Interviewer: The target is pyridoxine 5'-phosphate synthase from Bacteroidota.

Target sequence: MVKHAADTGCDRIELYTESYARNFHINKEMAIEDYVKAAEEANKLGLEINAGHDLNLDNLNYFQKNIINLKEVSIGHALICDALYYGLENTIQAYLRQLRNY

Starting minibinder sequence: HIRRIRRYLTLGGARVQGDFFRDEETGRLVAVEVRVSDPPGWYITVDSDDPEAARRFGRRFGVN

Predicted structure:
Amino acid sequence: MVKHAADTGCDRIELYTESYARNFHINKEMAIEDYVKAAEEANKLGLEINAGHDLNLDNLNYFQKNIINLKEVSIGHALICDALYYGLENTIQAYLRQLRNY
Amino acid sequence: HIRRIRRYLTLGGARVQGDFFRDEETGRLVAVEVRVSDPPGWYITVDSDDPEAARRFGRRFGVN
């Protein structure tokens, strides 16, 4: 699911990742296909990319590897739950590791 | 009336900003927003309107 969001001070799109997350464990290549295309179009237009909720430790690395110009991710409930289990520092470093690695 | 309390941590080299929103009538934290900065590249935003999440994250940031 892709939605363009031109804000009043920044040129940025937001990718709503619920469909990606839902379909990741079924067929991750199909789940990400439209998001890859949207990211390529955004890059041609000079737009920065945010991706929103339902991303988690299972699906984030594959997403960031395939989405060019991804600048920010919003993680909701999953990070909160992970932090209750692992502690906040360990959890933040685990999410950063997913964003840093190939 | 909601007051924002902002605190910072460094966790494993990443800068972490916590915004905690307190209802001044009840004195309770009602929401939290955490923003992680790992320049030059990555930002992570976490937000919750679950008071339990706000309290648990608050303890880590020194907010009651």
């Amino acid at each position: 699911m892709v939605k363009h969001a031109a804000d009043t001070g920044c040129d940025r799109i937001e990718l709503y990742t619920e469909s990606y997350a839902r379909n990741f464990h079924i067929n991750k290549e199909m789940a990400i296909e439209d998001y890859v295309k949207a990211a390529e179009e955004a890059n041609k237009l000079g737009l920065e990319i945010n991706a929103g909720h339902d991303l988690n430790l299972d699906n984030l690395n594959y997403f960031q590897k395939n989405i060019i110009n991804l600048k920010e991710v919003s993680i909701g409930h999953a990070l909160i739950c992970d932090a209750l289990y692992y502690g906040l520092e360990n959890t933040i470093q685990a999410y950063l590791r997913q964003l840093r690695n190939y | 009336h909601i007051r924002r309390i902002r605190r910072y941590l460094t966790l494993g080299g990443a800068r972490v900003q916590g915004d905690f929103f307190r209802d001044e009538e009840t004195g309770r934290l009602v929401a939290v927003e955490v923003r992680v900065s790992d320049p030059p590249g990555w930002y992570i935003t976490v937000d919750s309107d679950d008071p339990e999440a706000a309290r648990r994250f608050g303890r880590r940031f020194g907010v009651n």

Designer: All the structures and effects here are computed predictions, and none has been confirmed by experiment.

Interviewer: The first step makes two changes to the binder, L11Y and D38S. What do they do?

Designer: Leu11 lies against the target's Leu88 and Glu89, while Asp38 touches target Leu96 and forms a salt bridge with Arg100. The predicted effect is neutral, so the starting design stays as the parent, the best so far. Tyr11 also reaches target Ile92, and Ser38 hydrogen-bonds to Arg100, which may partly replace the charge pair.

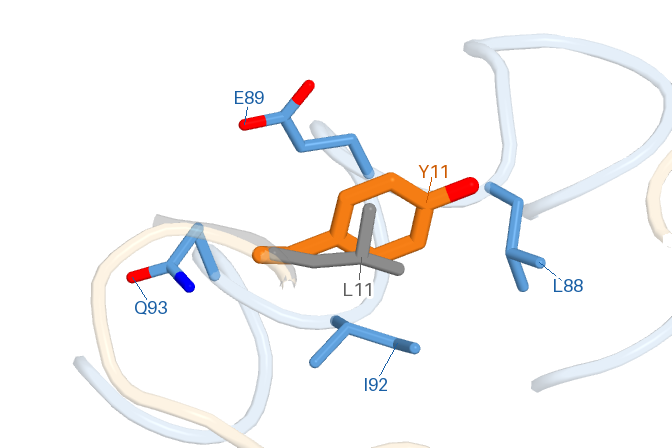
L11Y beside target Leu88, Glu89, Ile92 and Gln93, with the old side chain gray, the new one orange and target residues blue. Dashes in these pictures mark polar contacts in a single prediction; the text goes by what most predictions agree on, which may be fewer bonds.

Interviewer: What about D38L alone?

Designer: This replaces the same partner of target Arg100, and the predicted effect is negative. The variant cannot be placed reliably, so its contacts are unknown. Leucine offers arginine neither a charge nor a side-chain hydrogen bond, which may be the cost.

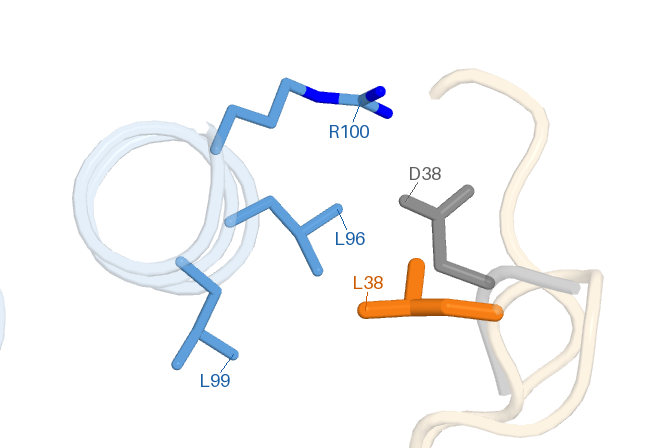
D38L with target Leu96, Leu99 and Arg100.

Interviewer: And V16W together with D38Y?

Designer: Val16, on the binder's second strand, touches target Ile92, and Asp38 pairs with target Arg100. The pair has a negative predicted effect. No dependable pose emerges. Two large rings may crowd the target helix, but I can't separate that from losing the salt bridge.

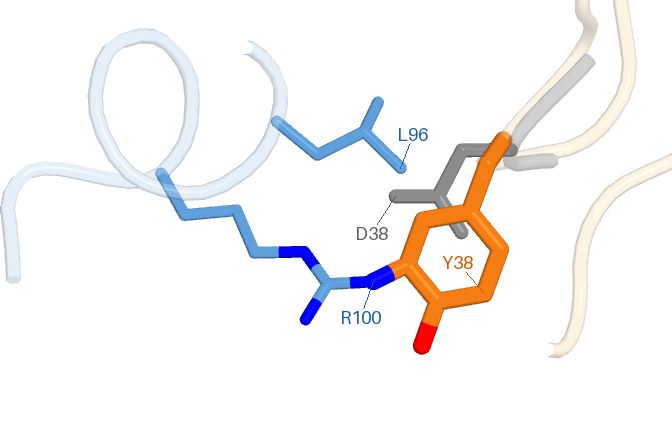
D38Y with target Leu96 and Arg100.

Interviewer: What happens with D47N?

Designer: Asp47, on the fourth strand, only grazes target Ile75 and Ile80. The prediction is essentially unchanged, and the parent stays. Asn47 is similarly peripheral, suggesting that the charge matters little here.

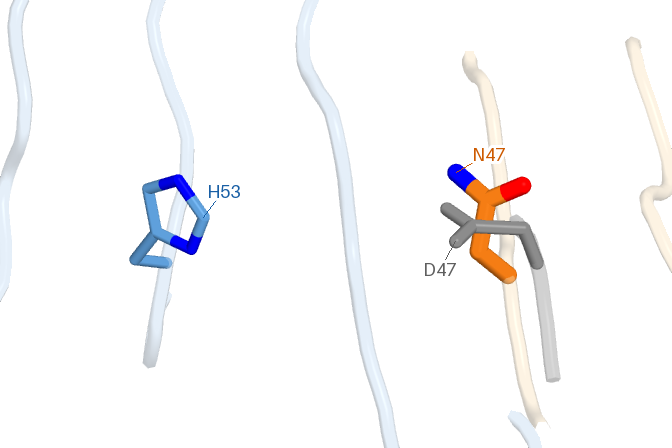
D47N with target His53.

Interviewer: How does R56L, in the binder's helix, fare?

Designer: Arg56 rests against target Leu84. Here the predicted effect is positive, and the variant becomes the parent. Leu56 touches the same residue, and pairing two leucines may suit that hydrophobic spot. Still, binder Phe57 loses target Ala83 and binder Phe61 loses target Leu88, so the contacts don't clearly explain the gain.

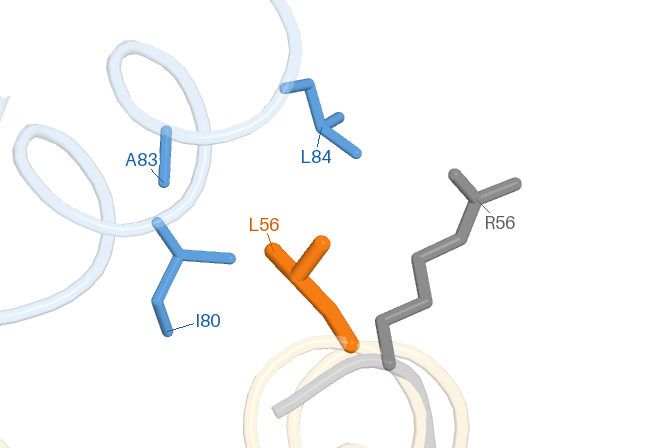
R56L with target Ile80, Ala83 and Leu84.

Interviewer: Next come A14L and V16R, both on the second strand.

Designer: Ala14 just brushes target Gln93 and Leu96, and Val16 sits against target Ile92. The predicted effect is strongly negative. Without a trustworthy pose, I can only infer that a charge beside hydrophobic Ile92, extra bulk at position 14, or both disturb the fit.

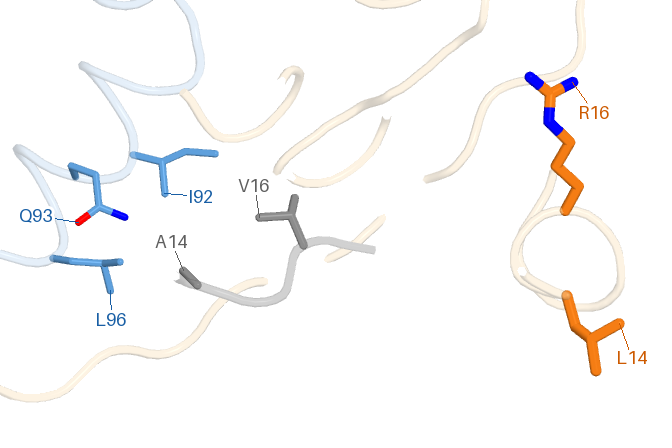
A14L and V16R laid onto the parent's pose, with target Ile92, Gln93 and Leu96.

Interviewer: What does the combination of V46S, L56R and F57I do?

Designer: Val46 on the fourth strand and Phe57 in the helix both contact target Leu79 and Ile80. Phe57 also meets target Leu88, and Leu56 meets target Leu84. The predicted effect is large and positive, so all three changes go into the parent.

Ser46 keeps valine's neighbours and adds hydrogen bonds to the target backbone at Gly76 and Ile80. The restored Arg56 bonds to the backbone of Leu84, and Ile57 leans on that residue. Binder Asp47 gains a backbone bond to Gly76, although binder Arg60 loses its salt bridge to target Glu89. A small hydroxyl plausibly suits the place where the target's loop enters a helix, but no single change can take the credit.

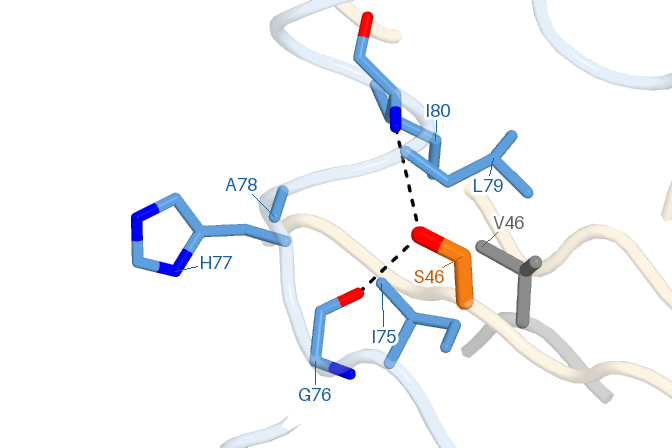
V46S with the target stretch from Ile75 to Ile80.

Interviewer: Suppose the next step pairs L11V with S46V.

Designer: Leu11 contacts target Leu88 and Glu89, and Ser46 makes those bonds to the target backbone. Together the changes have a strongly negative predicted effect. Val46 still fits against target Leu79 and Ile80 but has no hydroxyl to offer. Val11 loses Leu88, and the backbone bonds from binder positions 11 and 12 to target Gln93 disappear. Either site could be responsible.

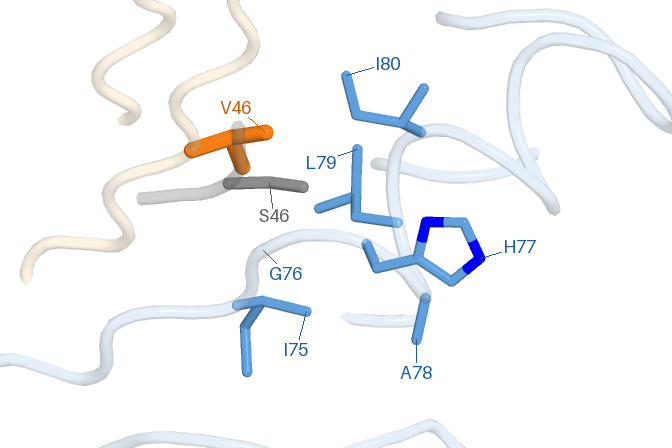
S46V with target Ile75 through Ile80, including Gly76.

Interviewer: And Y43K by itself?

Designer: Tyr43, on the fourth strand, pairs its backbone with target Lys71 and Val73 and lies against Glu72. The predicted effect is neutral, so the change isn't kept. Lys43 retains the Glu72 contact and the Val73 bond, though not the bond to Lys71. Backbone pairing may matter more here than the ring.

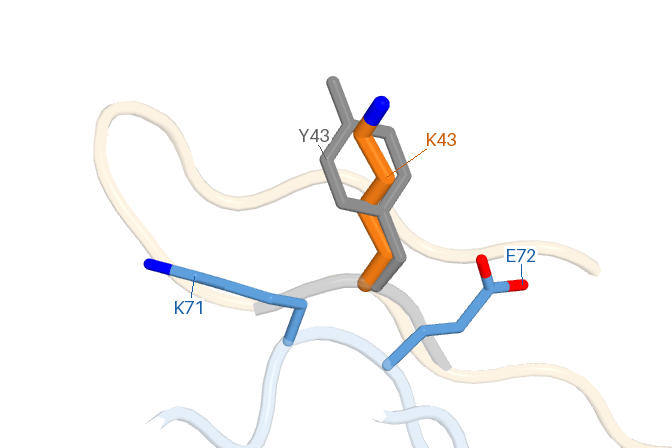
Y43K with target Lys71 and Glu72.

Interviewer: Back in the helix, what about A53L with R56V?

Designer: Ala53 scarcely reaches target Ile80 and Leu84, while Arg56 touches Leu84 and bonds to its backbone. This step comes out negative in the prediction. Leu53 now contacts both target residues, but Val56 cannot make the hydrogen bond, and binder Ile57 shifts from Leu84 to Ile80. Since leucine at 56 is favourable in the starting design, altered helix packing may matter as much as losing arginine.

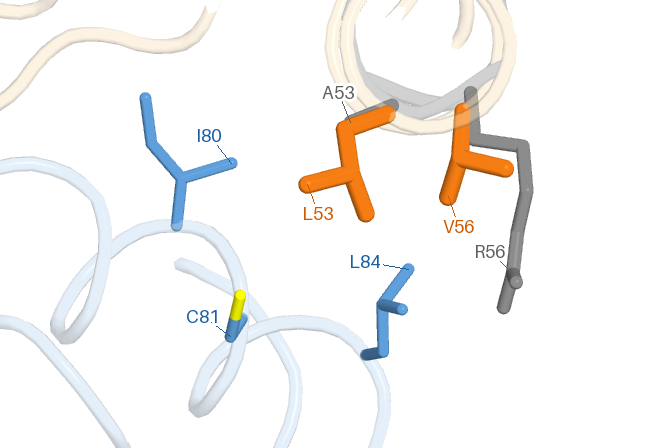
A53L and R56V with target Ile80, Cys81 and Leu84.

Interviewer: What does L11Y do on its own?

Designer: Leu11 still touches target Leu88 and Glu89, with a backbone bond to Gln93. There is no appreciable predicted effect, and the parent stands. Tyr11 preserves those contacts and adds target Ile92, while binder Gly12 loses its bonds to Glu89 and Gln93. The gains and losses may cancel.

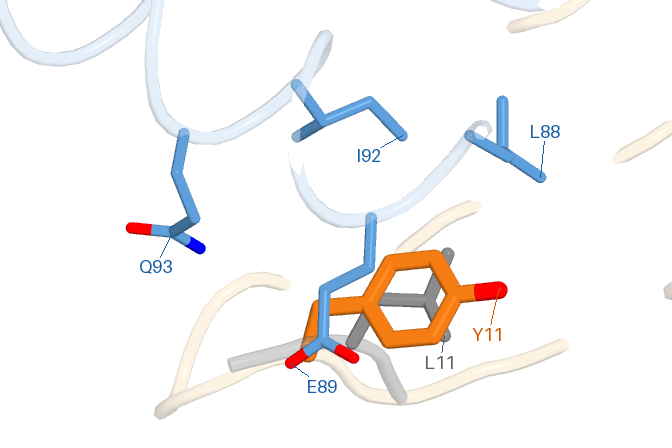
L11Y with target Leu88, Glu89, Ile92 and Gln93.

Interviewer: Now take L11H, V34F and D47Q together.

Designer: Leu11 has the same contacts, Val34 on the third strand touches target Ile80, and Asp47 pairs its backbone with target Gly76 and His77. The predicted effect is negative by a wide margin. His11 retains only target Glu89, and Gln47 loses the backbone pairing. Phe34 reaches further, to target Leu79 and Leu88, but its bulk may displace the neighbouring strand. The three contributions can't be separated.

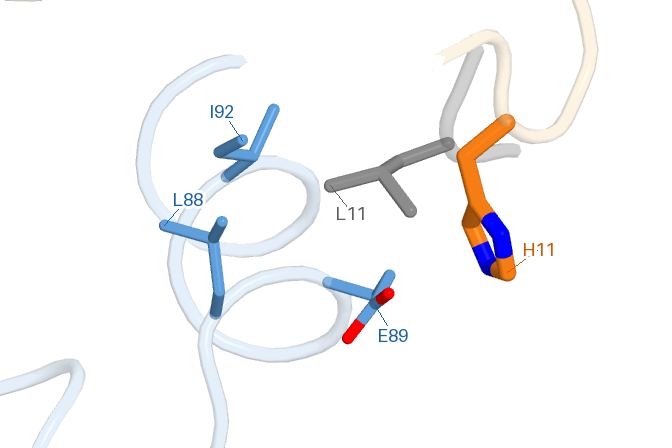
L11H with target Leu88, Glu89 and Ile92.

Interviewer: How about Y43Q and S48P, along the fourth strand?

Designer: Tyr43 pairs with target Lys71 and Val73, and Ser48 touches target Ile80. A large negative effect is predicted. Gln43 makes the same contacts as the tolerated lysine, whereas Pro48 has no lasting contact. The bonds from binder Ser46 to Ile80 and from binder Asp47 to target Gly76 also go. I suspect proline, which restricts the backbone and lacks an amide hydrogen, though this step doesn't isolate it.

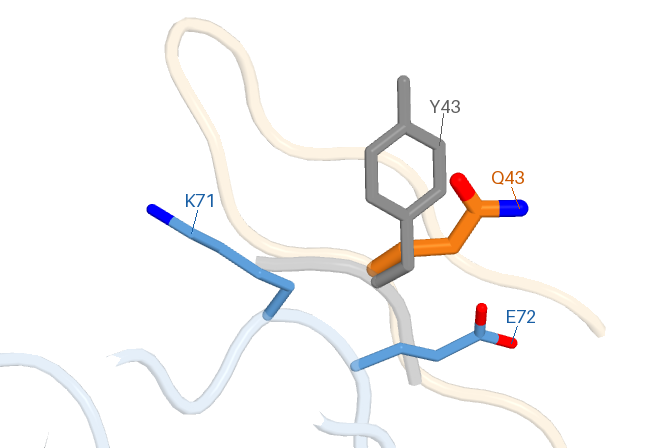
Y43Q with target Lys71 and Glu72.

Interviewer: What if P40E accompanies Y43K?

Designer: Pro40 sits in a loop with no consistent hold on the target, and Tyr43 lies against target Glu72. The predicted effect is positive, and both changes are carried forward. Glu40 contacts target Arg100, and Lys43 keeps Glu72 along with the backbone bonds to target Lys71 and Val73. Each new residue is near an opposite charge, which may help even without a modelled salt bridge. Since Y43K alone is neutral, the gain probably comes from P40E or from the combination.

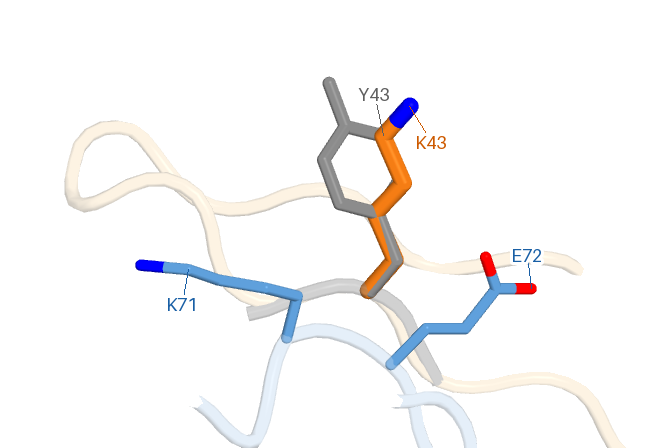
Y43K with target Lys71 and Glu72.

Interviewer: Then V32Y with K43Y?

Designer: Val32, on the third strand, has only a glancing contact with target Ile80, and Lys43 has the pairing I just described. The predicted effect is sharply negative. Tyr32 settles against Ile80 while binder Val34 loses it, and Tyr43 lacks the bond to target Lys71. Earlier parents accommodate Tyr43, so crowding by the ring at 32 seems the likelier cause.

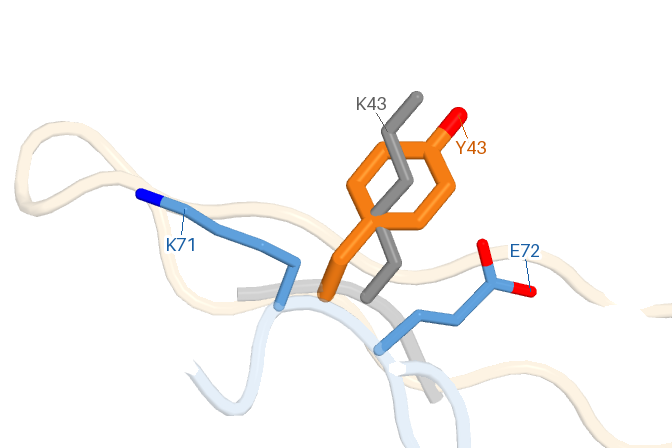
K43Y with target Lys71 and Glu72.

Interviewer: What follows from V34M and D38E?

Designer: Val34 touches target Ile80, and Asp38 meets target Leu96 and Arg100. Their replacement has a large negative predicted effect. Glu38 keeps the salt bridge and Met34 adds target Leu88, so their own contacts don't explain it. Elsewhere, binder Glu40 loses Arg100 and binder Ser46 loses its bond to Ile80, hinting that the longer side chains shift the fit.

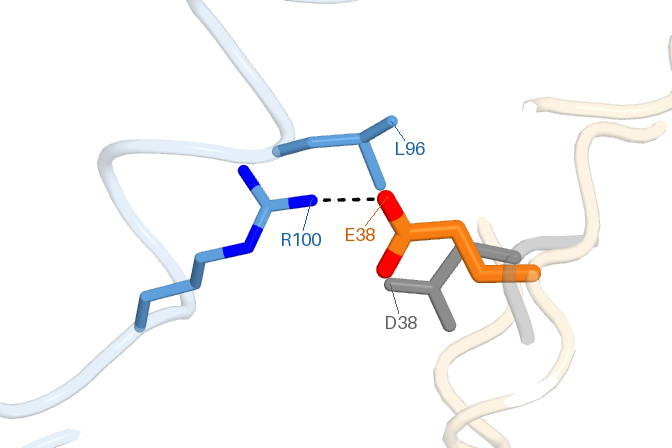
D38E with target Leu96 and Arg100.

Interviewer: Consider L9F, V36M and I44S.

Designer: Leu9 grazes target Leu88, and Val36 touches target Ile92. Ile44 nestles among the target's Val73, Ile75, Tyr95, Leu96 and Leu99. The effect is predicted to be strongly negative. Phe9 makes no stable contact, Met36 adds target Leu79, and Ser44 hardly reaches Val73 and Ile75. Leaving that hydrophobic pocket unfilled is the likeliest reason, though the other changes may contribute.

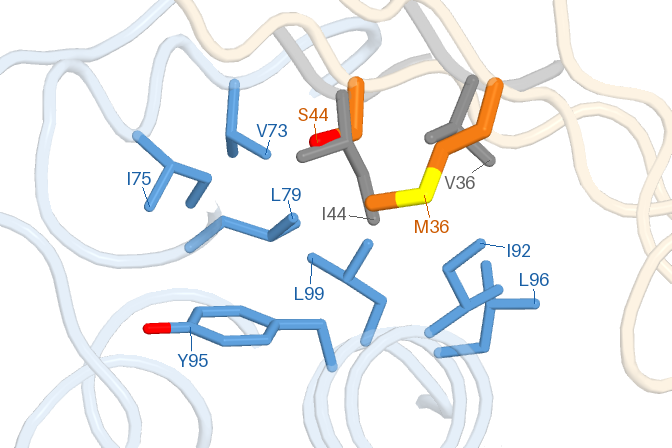
I44S and V36M with target Val73, Ile75, Leu79, Ile92, Tyr95, Leu96 and Leu99.

Interviewer: And S46M alone?

Designer: Ser46 bonds to the backbone of target Gly76 and Ile80 while touching Leu79 and Ile80. This one change has a strongly negative predicted effect. Met46 keeps the packing but loses the hydrogen bonds, and binder Asp47 loses its bond to Gly76. Together with the valine variants, this suggests that the site favours a small hydroxyl over hydrophobic bulk.

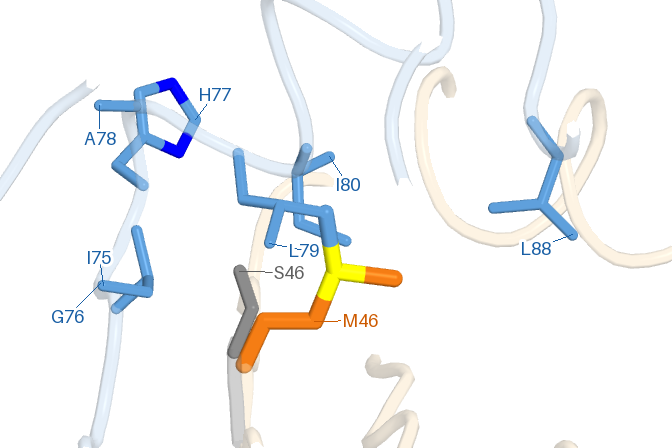
S46M with target Ile75 through Ile80 and Leu88.

Interviewer: What about D38Q, E40W and A53L?

Designer: Asp38 and Glu40 both engage target Arg100, and Ala53 sits at the fringe of target Ile80 and Leu84. The predicted effect is heavily negative. Gln38 keeps only target Leu96, and Trp40 finds no steady partner. Leu53 contacts Ile80 and Leu84, but binder Arg56 loses its bond to Leu84. Removing both acids near Arg100 is a plausible cause, as is disturbing the helix.

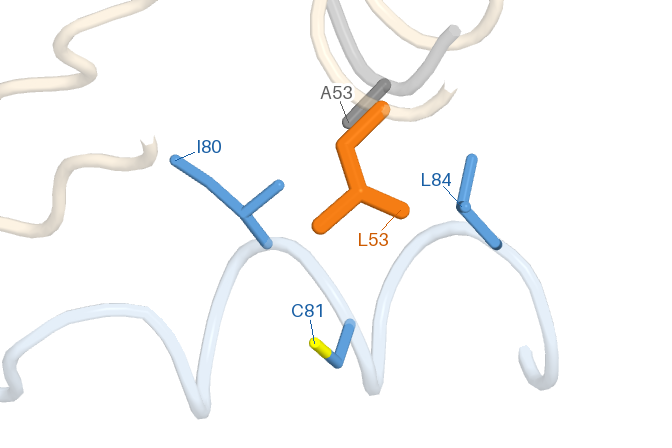
A53L with target Ile80, Cys81 and Leu84.

Interviewer: Which design comes out best overall?

Designer: The parent carrying P40E, Y43K, V46S and F57I relative to the start. It is predicted to be far better than the starting design, and its interface is modelled with confidence.

Final sequence: HIRRIRRYLTLGGARVQGDFFRDEETGRLVAVEVRVSDPEGWKITSDSDDPEAARRIGRRFGVN

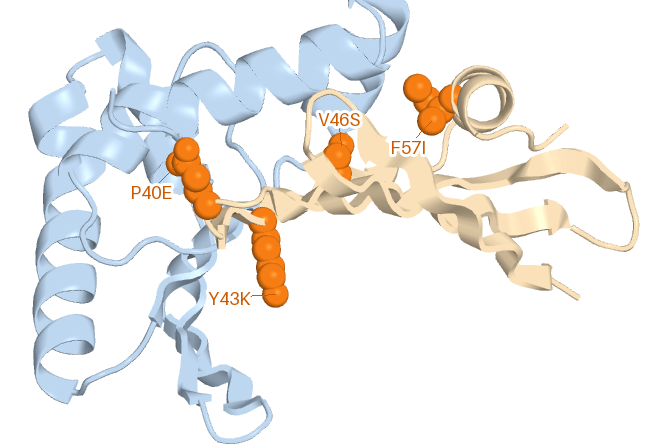
The whole final complex, with the target pale blue, the binder pale orange and side chains that differ from the start as orange spheres.

Interviewer: So what does this target want from a binder?

Designer: The predictions favour a strand, binder positions 43 to 47, whose backbone pairs with the target from Lys71 to Gly76. Along it, hydrophobic Ile44 fills the pocket between the target's strand and helix, and small, polar Ser46 bonds to the target backbone. Serine has the most direct support. Position 43 can take lysine or tyrosine.

Near target Arg100, the favoured arrangement is Asp38 with Glu40, although serine at 38 appears tolerable. Against the target's helices, the best design uses moderately sized hydrophobic residues: Leu11, where tyrosine also fits, and Val16, Val34, Val36 and Ile57. Position 56 covers target Leu84, with leucine or arginine depending on its surroundings.

The predictions disfavour hydrophobic replacements at binder positions 38 and 46. With less certainty, because these come in combinations, they also argue against serine at 44, proline at 48, valine or histidine at 11, and larger side chains at 14, 16, 32, 34 or 53. Extra packing generally doesn't pay in these models when hydrogen bonds to the target's backbone are lost with it.